Reshaping a minibinder along the sheet of a methyltransferase

The surface our binder covers is a stretch of beta sheet, with a neighbouring patch of helices and loops where greasy side chains mingle with arginines. It belongs to a class I SAM-dependent methyltransferase from Bacillales. Every structure and outcome here is computed, and none is measured.

Here is the target: MELLEQGCFSYTGVDGSINMINAAQQQLLNYPNARVLHESMEHYTPPRTEYDLVTARLSLHYMEDLASIFTKVNQALKPEGRFIFSVEHPVITSTLQPSALRTSWTVDNYFSMGFRQQHWMGGYVQKYHRTLEEYFSLMQQSGFTVTNLKEACPQKERFDSAETYERRMRIPLFLLMSGVKNR

And here is the 67-residue starting binder: EKMKILAFKYDPEKEKKRLAELFGDEDDIKKAFFDELYEFKEIIKEALKDLEKRKGVKIDVDISLFF

Modelled complex:
């Protein structure tokens, strides 16, 4: 196993799940420039003006107060630092109905932002619906210039079946955005 | 000096299962996650290249740390 070159970067991962932290710590044994912290995104306050890059994959749609999260991410970044995130797509978060046909999705209450529930494994997953415009506006209001907006468009070469590819082309599942700290 | 990176992590296996139940197809969801991963990786590579240019250094980051 080859060790990471330490002179170029340091990495801090943050996760509220102790099971995820334990698994990550085992993976990171050979990465002396990488560490994980057992902290929730809501309660963790990173050092100010410390980071060049902050990432948050598929986690922000669980956050009730996204403006607060974006503000502390901005504060943690150096000037011209970058923030990159992905969320469950607003088309999906607008409604919680299971797809009856796999080929269509009912969009409902799209402009009524806020709390949503998904029944899963005998309980409920709580998440928060925001419009595409709200994500963009929150980035701008939090001191970012948006530099990318992507929707994870399916790539045909990654599919074994034309049928599966055609289904995936019908319904967007993810939204990705990036920004540069401008203030 | 060196690039400092903060990553808020998530549980990819739990998310795949959750979305598979919502859409009723595990394979479709696995493919969607590959497309999200690919795009996220490309955005990170672009950001890292820009930061290398501004800092005047080469950065050899193991992208797998983000996934």
């Amino acid at each position: 196993m080859e060790l990471l070159e330490q002179g170029c970067f340091s990495y801090t991962g943050v996760d509220g799940s102790i099971n995820m932290i334990n698994a990550a710590q085992q993976q990171l044994l050979n990465y002396p420039n990488a560490r994980v912290l057992h902290e929730s995104m809501e309660h963790y306050t990173p050092p100010r003006t410390e980071y060049d890059l902050v990432t948050a994959r598929l986690s922000l749609h669980y956050m009730e107060d996204l403006a607060s999260i974006f503000t502390k991410v901005n504060q943690a970044l150096k000037p011209e630092g970058r923030f990159i995130f992905s969320v469950e797509h607003p088309v999906i978060t607008s409604t919680l109905q299971p797809s009856a046909l796999r080929t269509s999705w009912t969009v409902d209450n799209y402009f009524s932002m806020g709390f949503r529930q998904q029944h899963w494994m005998g309980g409920y997953v709580q998440k928060y619906h925001r419009t595409l415009e709200e994500y963009f506006s929150l980035m701008q209001q939090s001191g970012f210039t948006v530099t990318n907006l992507k929707e994870a468009c399916p790539q045909k070469e990654r599919f074994d079946s034309a049928e599966t590819y055609e289904r995936r082309m019908r319904i967007p599942l993810f939204l990705l955005m990036s920004g540069v700290k401008n203030r | 000096e060196k690039m400092k990176i903060l990553a808020f992590k998530y549980d990819p296996e739990k998310e795949k299962k959750r979305l598979a139940e919502l859409f009723g197809d595990e394979d479709d969801i696995k493919k969607a996650f590959f497309d999200e991963l690919y795009e996220f990786k490309e955005i990170i590579k672009e950001a890292l290249k820009d930061l290398e240019k501004r800092k005047g250094v080469k950065i050899d980051v193991d992208i797998s740390l983000f996934f």

The binder's opening strand pairs with target strands on both sides. Its first helix lies near target Y62 and W120, and its second runs from target R168 past R57 to R82. Each round mutates the best design so far, the incumbent. Mutations always name binder residues, and the residues they touch are the target's.

We begin with R18L/D28E/D35N. In the first helix, R18 hydrogen-bonds to Y62 and Q118 and pairs with E88; in the second, D28 and D35 form salt bridges with R167 and R158. Predicted binding stays put, and we keep the starting design. L18 gives up its side chain's polar links, while E28 adds a bridge to R168 and N35 hydrogen-bonds to nearby backbone. Losses and gains may cancel.

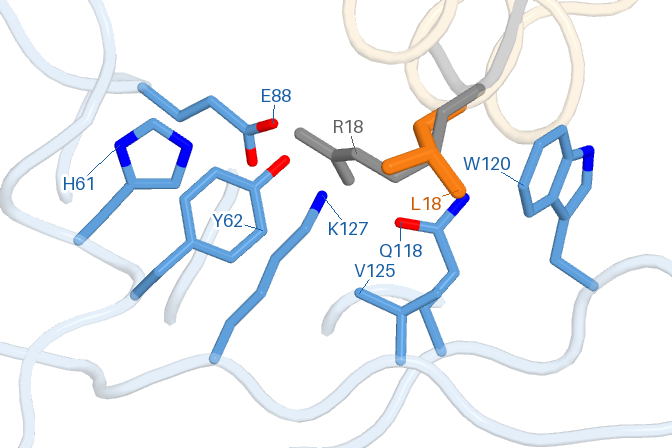
R18L near target Y62, E88 and Q118, with the old side chain gray, the new one orange and target residues blue. Each close-up shows one of several predicted models, with close polar atoms joined by dashes; the text goes by what most predictions agree on, which may be fewer bonds.

Next comes K4P/D28W/F33M. Strand residue K4 bridges to E50, D28 pairs with R167, and F33, in the second helix, touches L58 and F174. With these in place, modelled binding is stronger, and this becomes the incumbent. P4 and M33 lose contacts, but W28 spreads across R167, R168, I171 and L173. A broad ring suits arginine stems and hydrophobic neighbours, so tryptophan is a plausible contributor, though nothing isolates it.

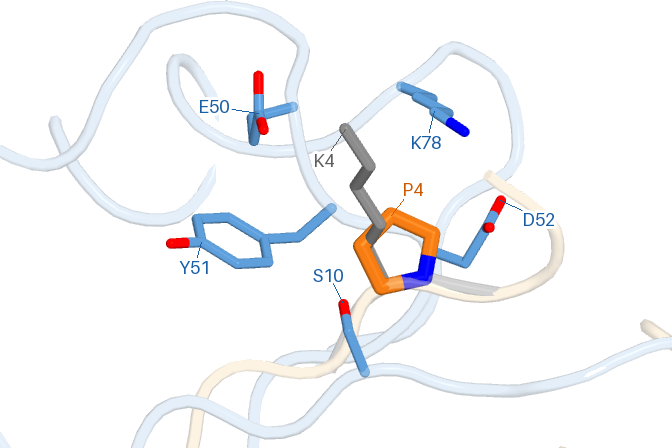
K4P beside target E50, Y51 and D52.

Now take D11A/L22E/K58A. Loop residue D11 touches M20, L22 in the first helix rests against P98, W105 and Q118, and K58, in the tail loop, bonds to G7 through its backbone. Predicted binding is lower. The alanines retain those contacts, but E22 trades its packing for a bridge to K127, close to the negative E88. Charge probably suits this spot poorly. Binder K9 also loses its hydrogen bond to Y11.

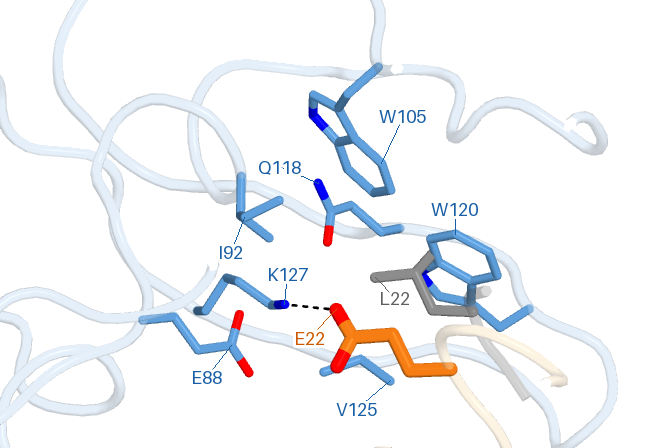
L22E among target E88, W105, Q118 and K127.

In E15H/L19E/E39Q, the first helix's E15 hydrogen-bonds to Y62 and its L19 touches F174, while E39 in the second lies along K150 and L176. This design probably binds far more loosely than the incumbent. Q39 changes little, H15 leaves Y62 for L58, and E19 abandons F174 and sits near E88. Replacing a greasy contact with like-charge repulsion is the likeliest cost.

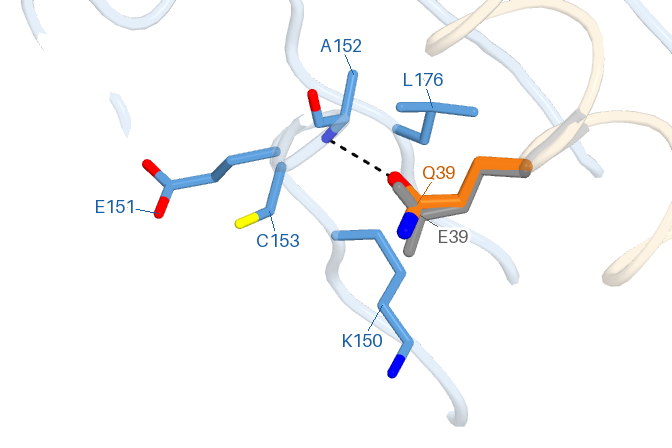
E39Q beside target K150, A152 and L176.

We turn to A7V/A32S/I59V. Strand residue A7 touches Y11, A32 in the second helix meets R168 and L173, and the tail's I59 covers G7, C8 and F9. Predicted binding goes up, and all three mutations carry forward. The valines keep the same partners, and S32 gains a hydrogen bond to R168. That bond may help, as may valine's liking for strands at position 7. Binder K31 also picks up a bridge to D160.

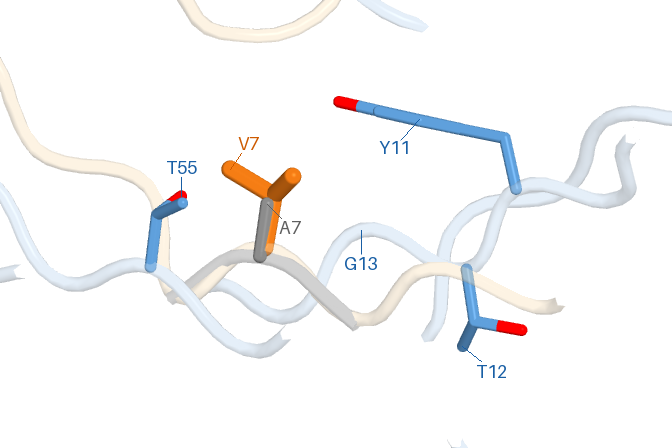
A7V beside target Y11, T12 and G13.

The following round is K2R/A47S/L51F. Strand residue K2 touches C8; late in the second helix, A47 meets R82, and L51 meets D52 and R82. With these mutations, computed binding is about the same, so the incumbent stays. R2 and S47 only graze the target, and F51 keeps D52. These peripheral contacts seem to tolerate some change.

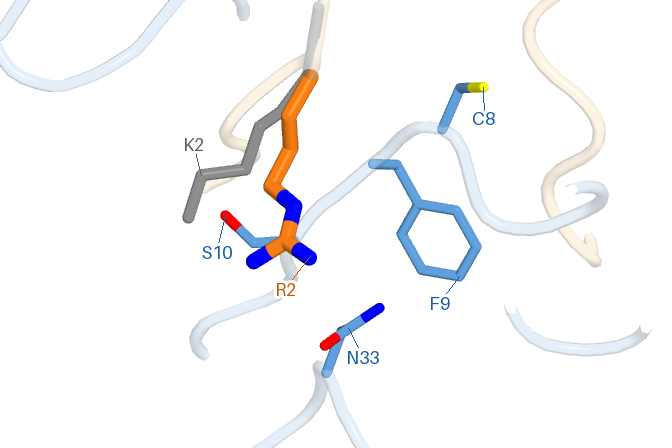
K2R near target C8, F9 and S10.

Consider L6Q/D11T/Y38M. Strand residue L6 nestles among T12, Y44, P46, Y51 and V54, D11 touches M20, and Y38 in the second helix leans on R158. Predicted binding is much lower. Q6 hydrogen-bonds to Y44 but loses T12 and P46, T11 hardly reaches the target, and M38 keeps R158. A polar amide in a largely hydrophobic pocket is the natural suspect, although binder K9 again loses its bond to Y11.

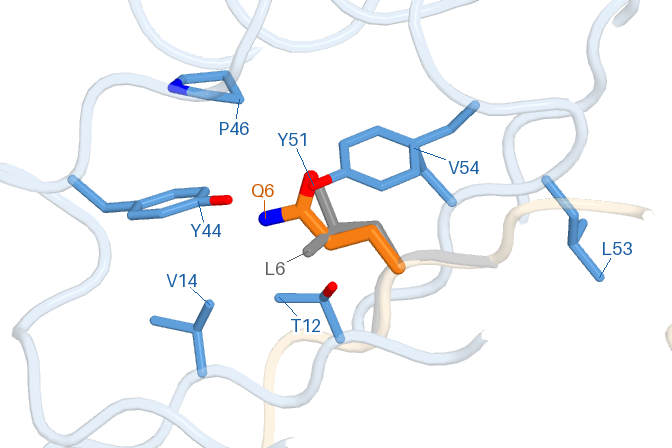
L6Q among target Y44, P46, Y51 and V54.

Then we have P4V/M33L/D50G. P4 touches Y51 and pairs with the backbone of D52, M33 meets F174, and D50 in the second helix bridges to R82. The prediction is probably indistinguishable from the incumbent, which we retain. V4 restores backbone bonding to L53, L33 keeps F174, and G50 forfeits the bridge. Either these changes offset each other or each matters little.

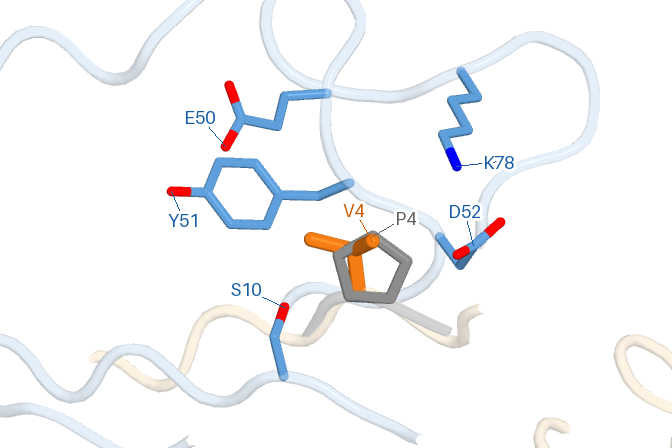
P4V beside target E50, Y51 and D52.

On to V7Y/L22I/D50E. V7 touches Y11, L22 now contacts Q118 and the backbone of S99, and D50 pairs with R82. Predicted binding goes down. Y7 adds contact with G13, I22 reaches W105 but loses the S99 bond, and E50 loses the bridge. Since the glycine design did without that bridge, bulk at 7 or altered branching at 22 seems more likely responsible. The bond from binder K9 to Y11 disappears too.

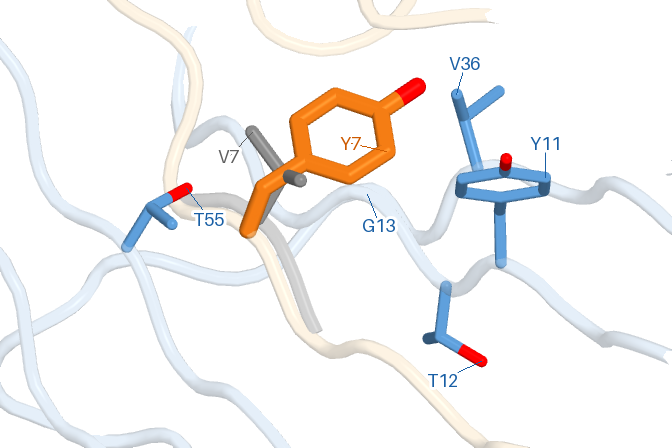
V7Y beside target Y11, T12 and G13.

Next is E21D/M33Q/F40W. In the first helix, E21 hydrogen-bonds to W120; in the second, M33 touches F174 and F40 lies on the sheet against T55, R57, I84, F85, S86 and L176. With these in place, modelled binding is about level, and the incumbent holds. D21 loses its hydrogen bond, while Q33 and W40 keep their partners. The sheet apparently has room for a larger ring.

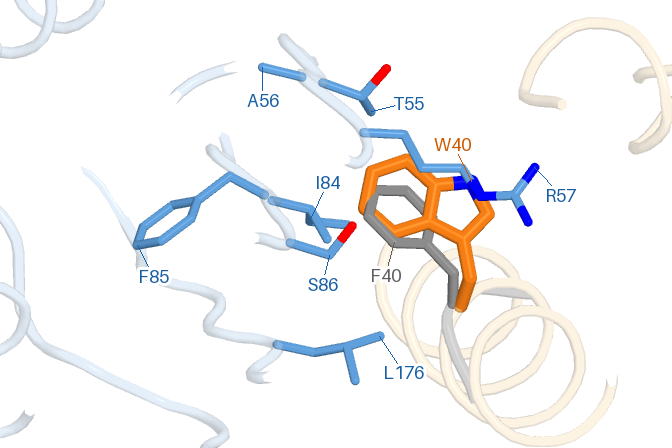
F40W against target T55, R57, I84 and L176.

Now comes E1G/R54G/F66L. The terminal E1 bonds to the backbone of C8, R54 near the second helix's end bridges to E80, and the tail's F66 covers L53 and T55. Predicted binding is steady, so nothing carries forward. Both glycines largely let go, and L66 shifts to Y11 while bonding to T55 through its backbone. Losing R54 also removes a like charge near R82, which may offset the missing bridge.

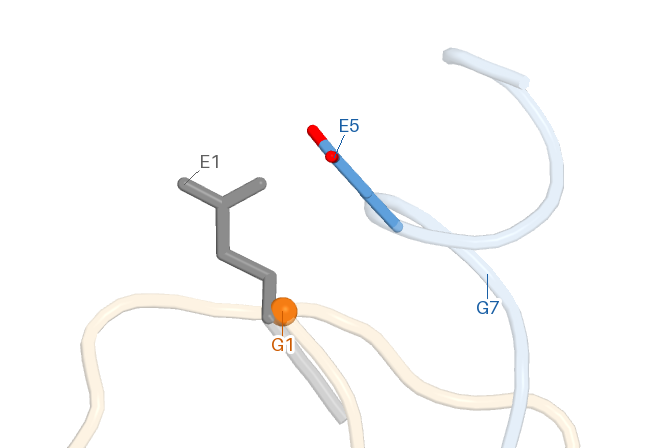
E1G near target E5 and G7.

Take K17I/E21V/Y38D. In the first helix, K17 only brushes W120 and E21 hydrogen-bonds to it, while Y38 in the second rests on R158. This probably binds much like the incumbent, which remains. I17 and V21 both settle against W120, and D38 bridges to R158 and hydrogen-bonds to Q155. Each site seems to accept either polar or nonpolar contact.

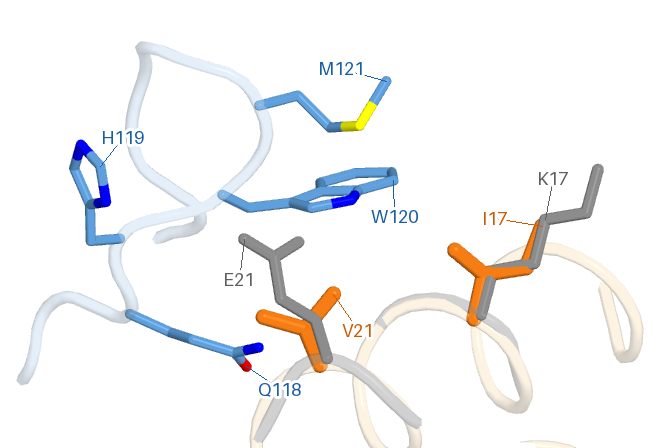
E21V and K17I near target H119 and W120.

In L22V/D35Y/V59R, L22 contacts S99 and Q118, and V59 covers G7 to F9. D35 touches A152 and P154, bonds to the backbone of Q155 and bridges to R158. Predicted binding falls. V22 touches only W105, Y35 exchanges its polar links for packing on R158 and F159, and R59 leaves F9 and hydrogen-bonds to Q6. Any of these could cost, though the earlier asparagine at 35 suggests that hydrogen bonding matters more there than charge.

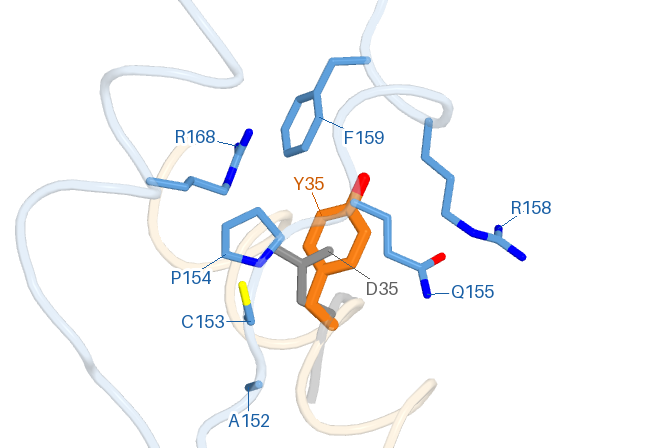
D35Y beside target P154, Q155, R158 and F159.

We move to W28L/L51P/V59I. W28 covers R167, R168 and L173, L51 touches D52 and R82, and V59 spans G7 to F9. With these mutations, modelled binding is weaker than the incumbent's. L28 reaches T164 but loses L173, P51 has no lasting contact, and I59 keeps only F9. Reduced packing is a plausible cause, and proline may also disturb the second helix.

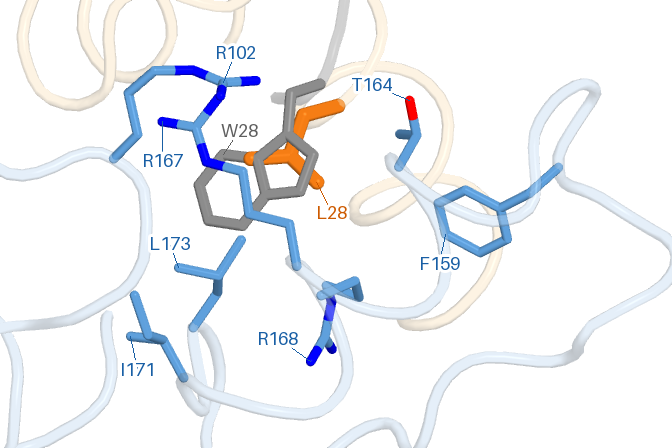
W28L near target T164, R167, R168 and L173.

Now consider F8I/E15I/E39I. Strand residue F8 sits among V14, M41, Y44, V54 and A56, E15 hydrogen-bonds to Y62, and E39 to the backbone of A152. Predicted binding is steady, and the incumbent stays. I8 loses Y44 and V54 but keeps its strand pairing, I15 meets L58, and I39 packs without the hydrogen bond. Neither glutamate seems essential, which strengthens the suspicion against L19E earlier.

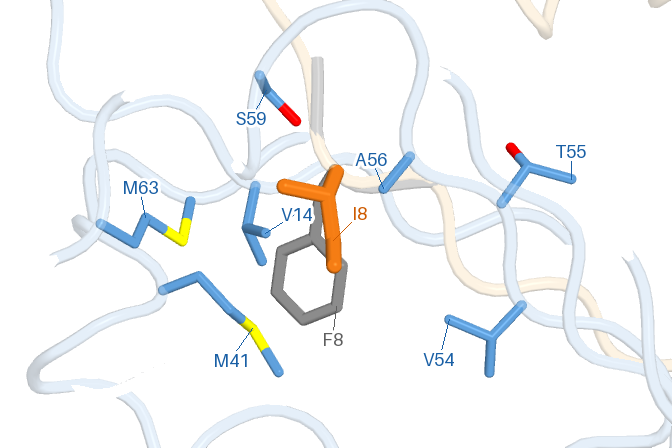
F8I among target V14, M41, V54 and A56.

The best design overall is therefore K4P/A7V/D28W/A32S/F33M/I59V, with a confidently modelled interface and stronger predicted binding than the start.

Its sequence is: EKMPILVFKYDPEKEKKRLAELFGDEDWIKKSMFDELYEFKEIIKEALKDLEKRKGVKVDVDISLFF

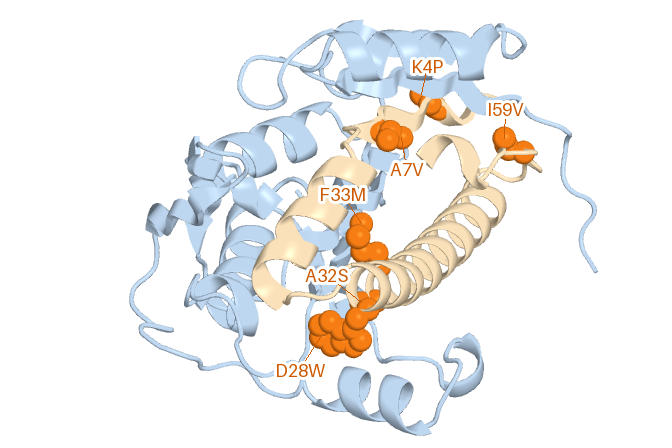
The final complex, with the target pale blue, the binder pale orange and side chains that differ from the start as orange spheres.

So what does this target want? The predictions favor a binder strand paired on both sides, with leucine at 6, compact valine at 7 and a hydrophobe at 8. They favor leucines at 19 and 22, an aromatic at 40 against the sheet, and valine at 59. Near target R168 they favor tryptophan at 28 and serine at 32, and near target R158 a small hydrogen-bonding residue at 35. Binder positions 4, 21, 33 and 54 look more forgiving.

The predictions argue against a polar residue at 6, acids at 19 or 22 near target E88, and proline at 51. They also suggest preserving the hydrogen bond from binder K9 to target Y11, whose loss always accompanies weaker modelled binding. Because the mutations come in groups, each of these preferences remains an inference.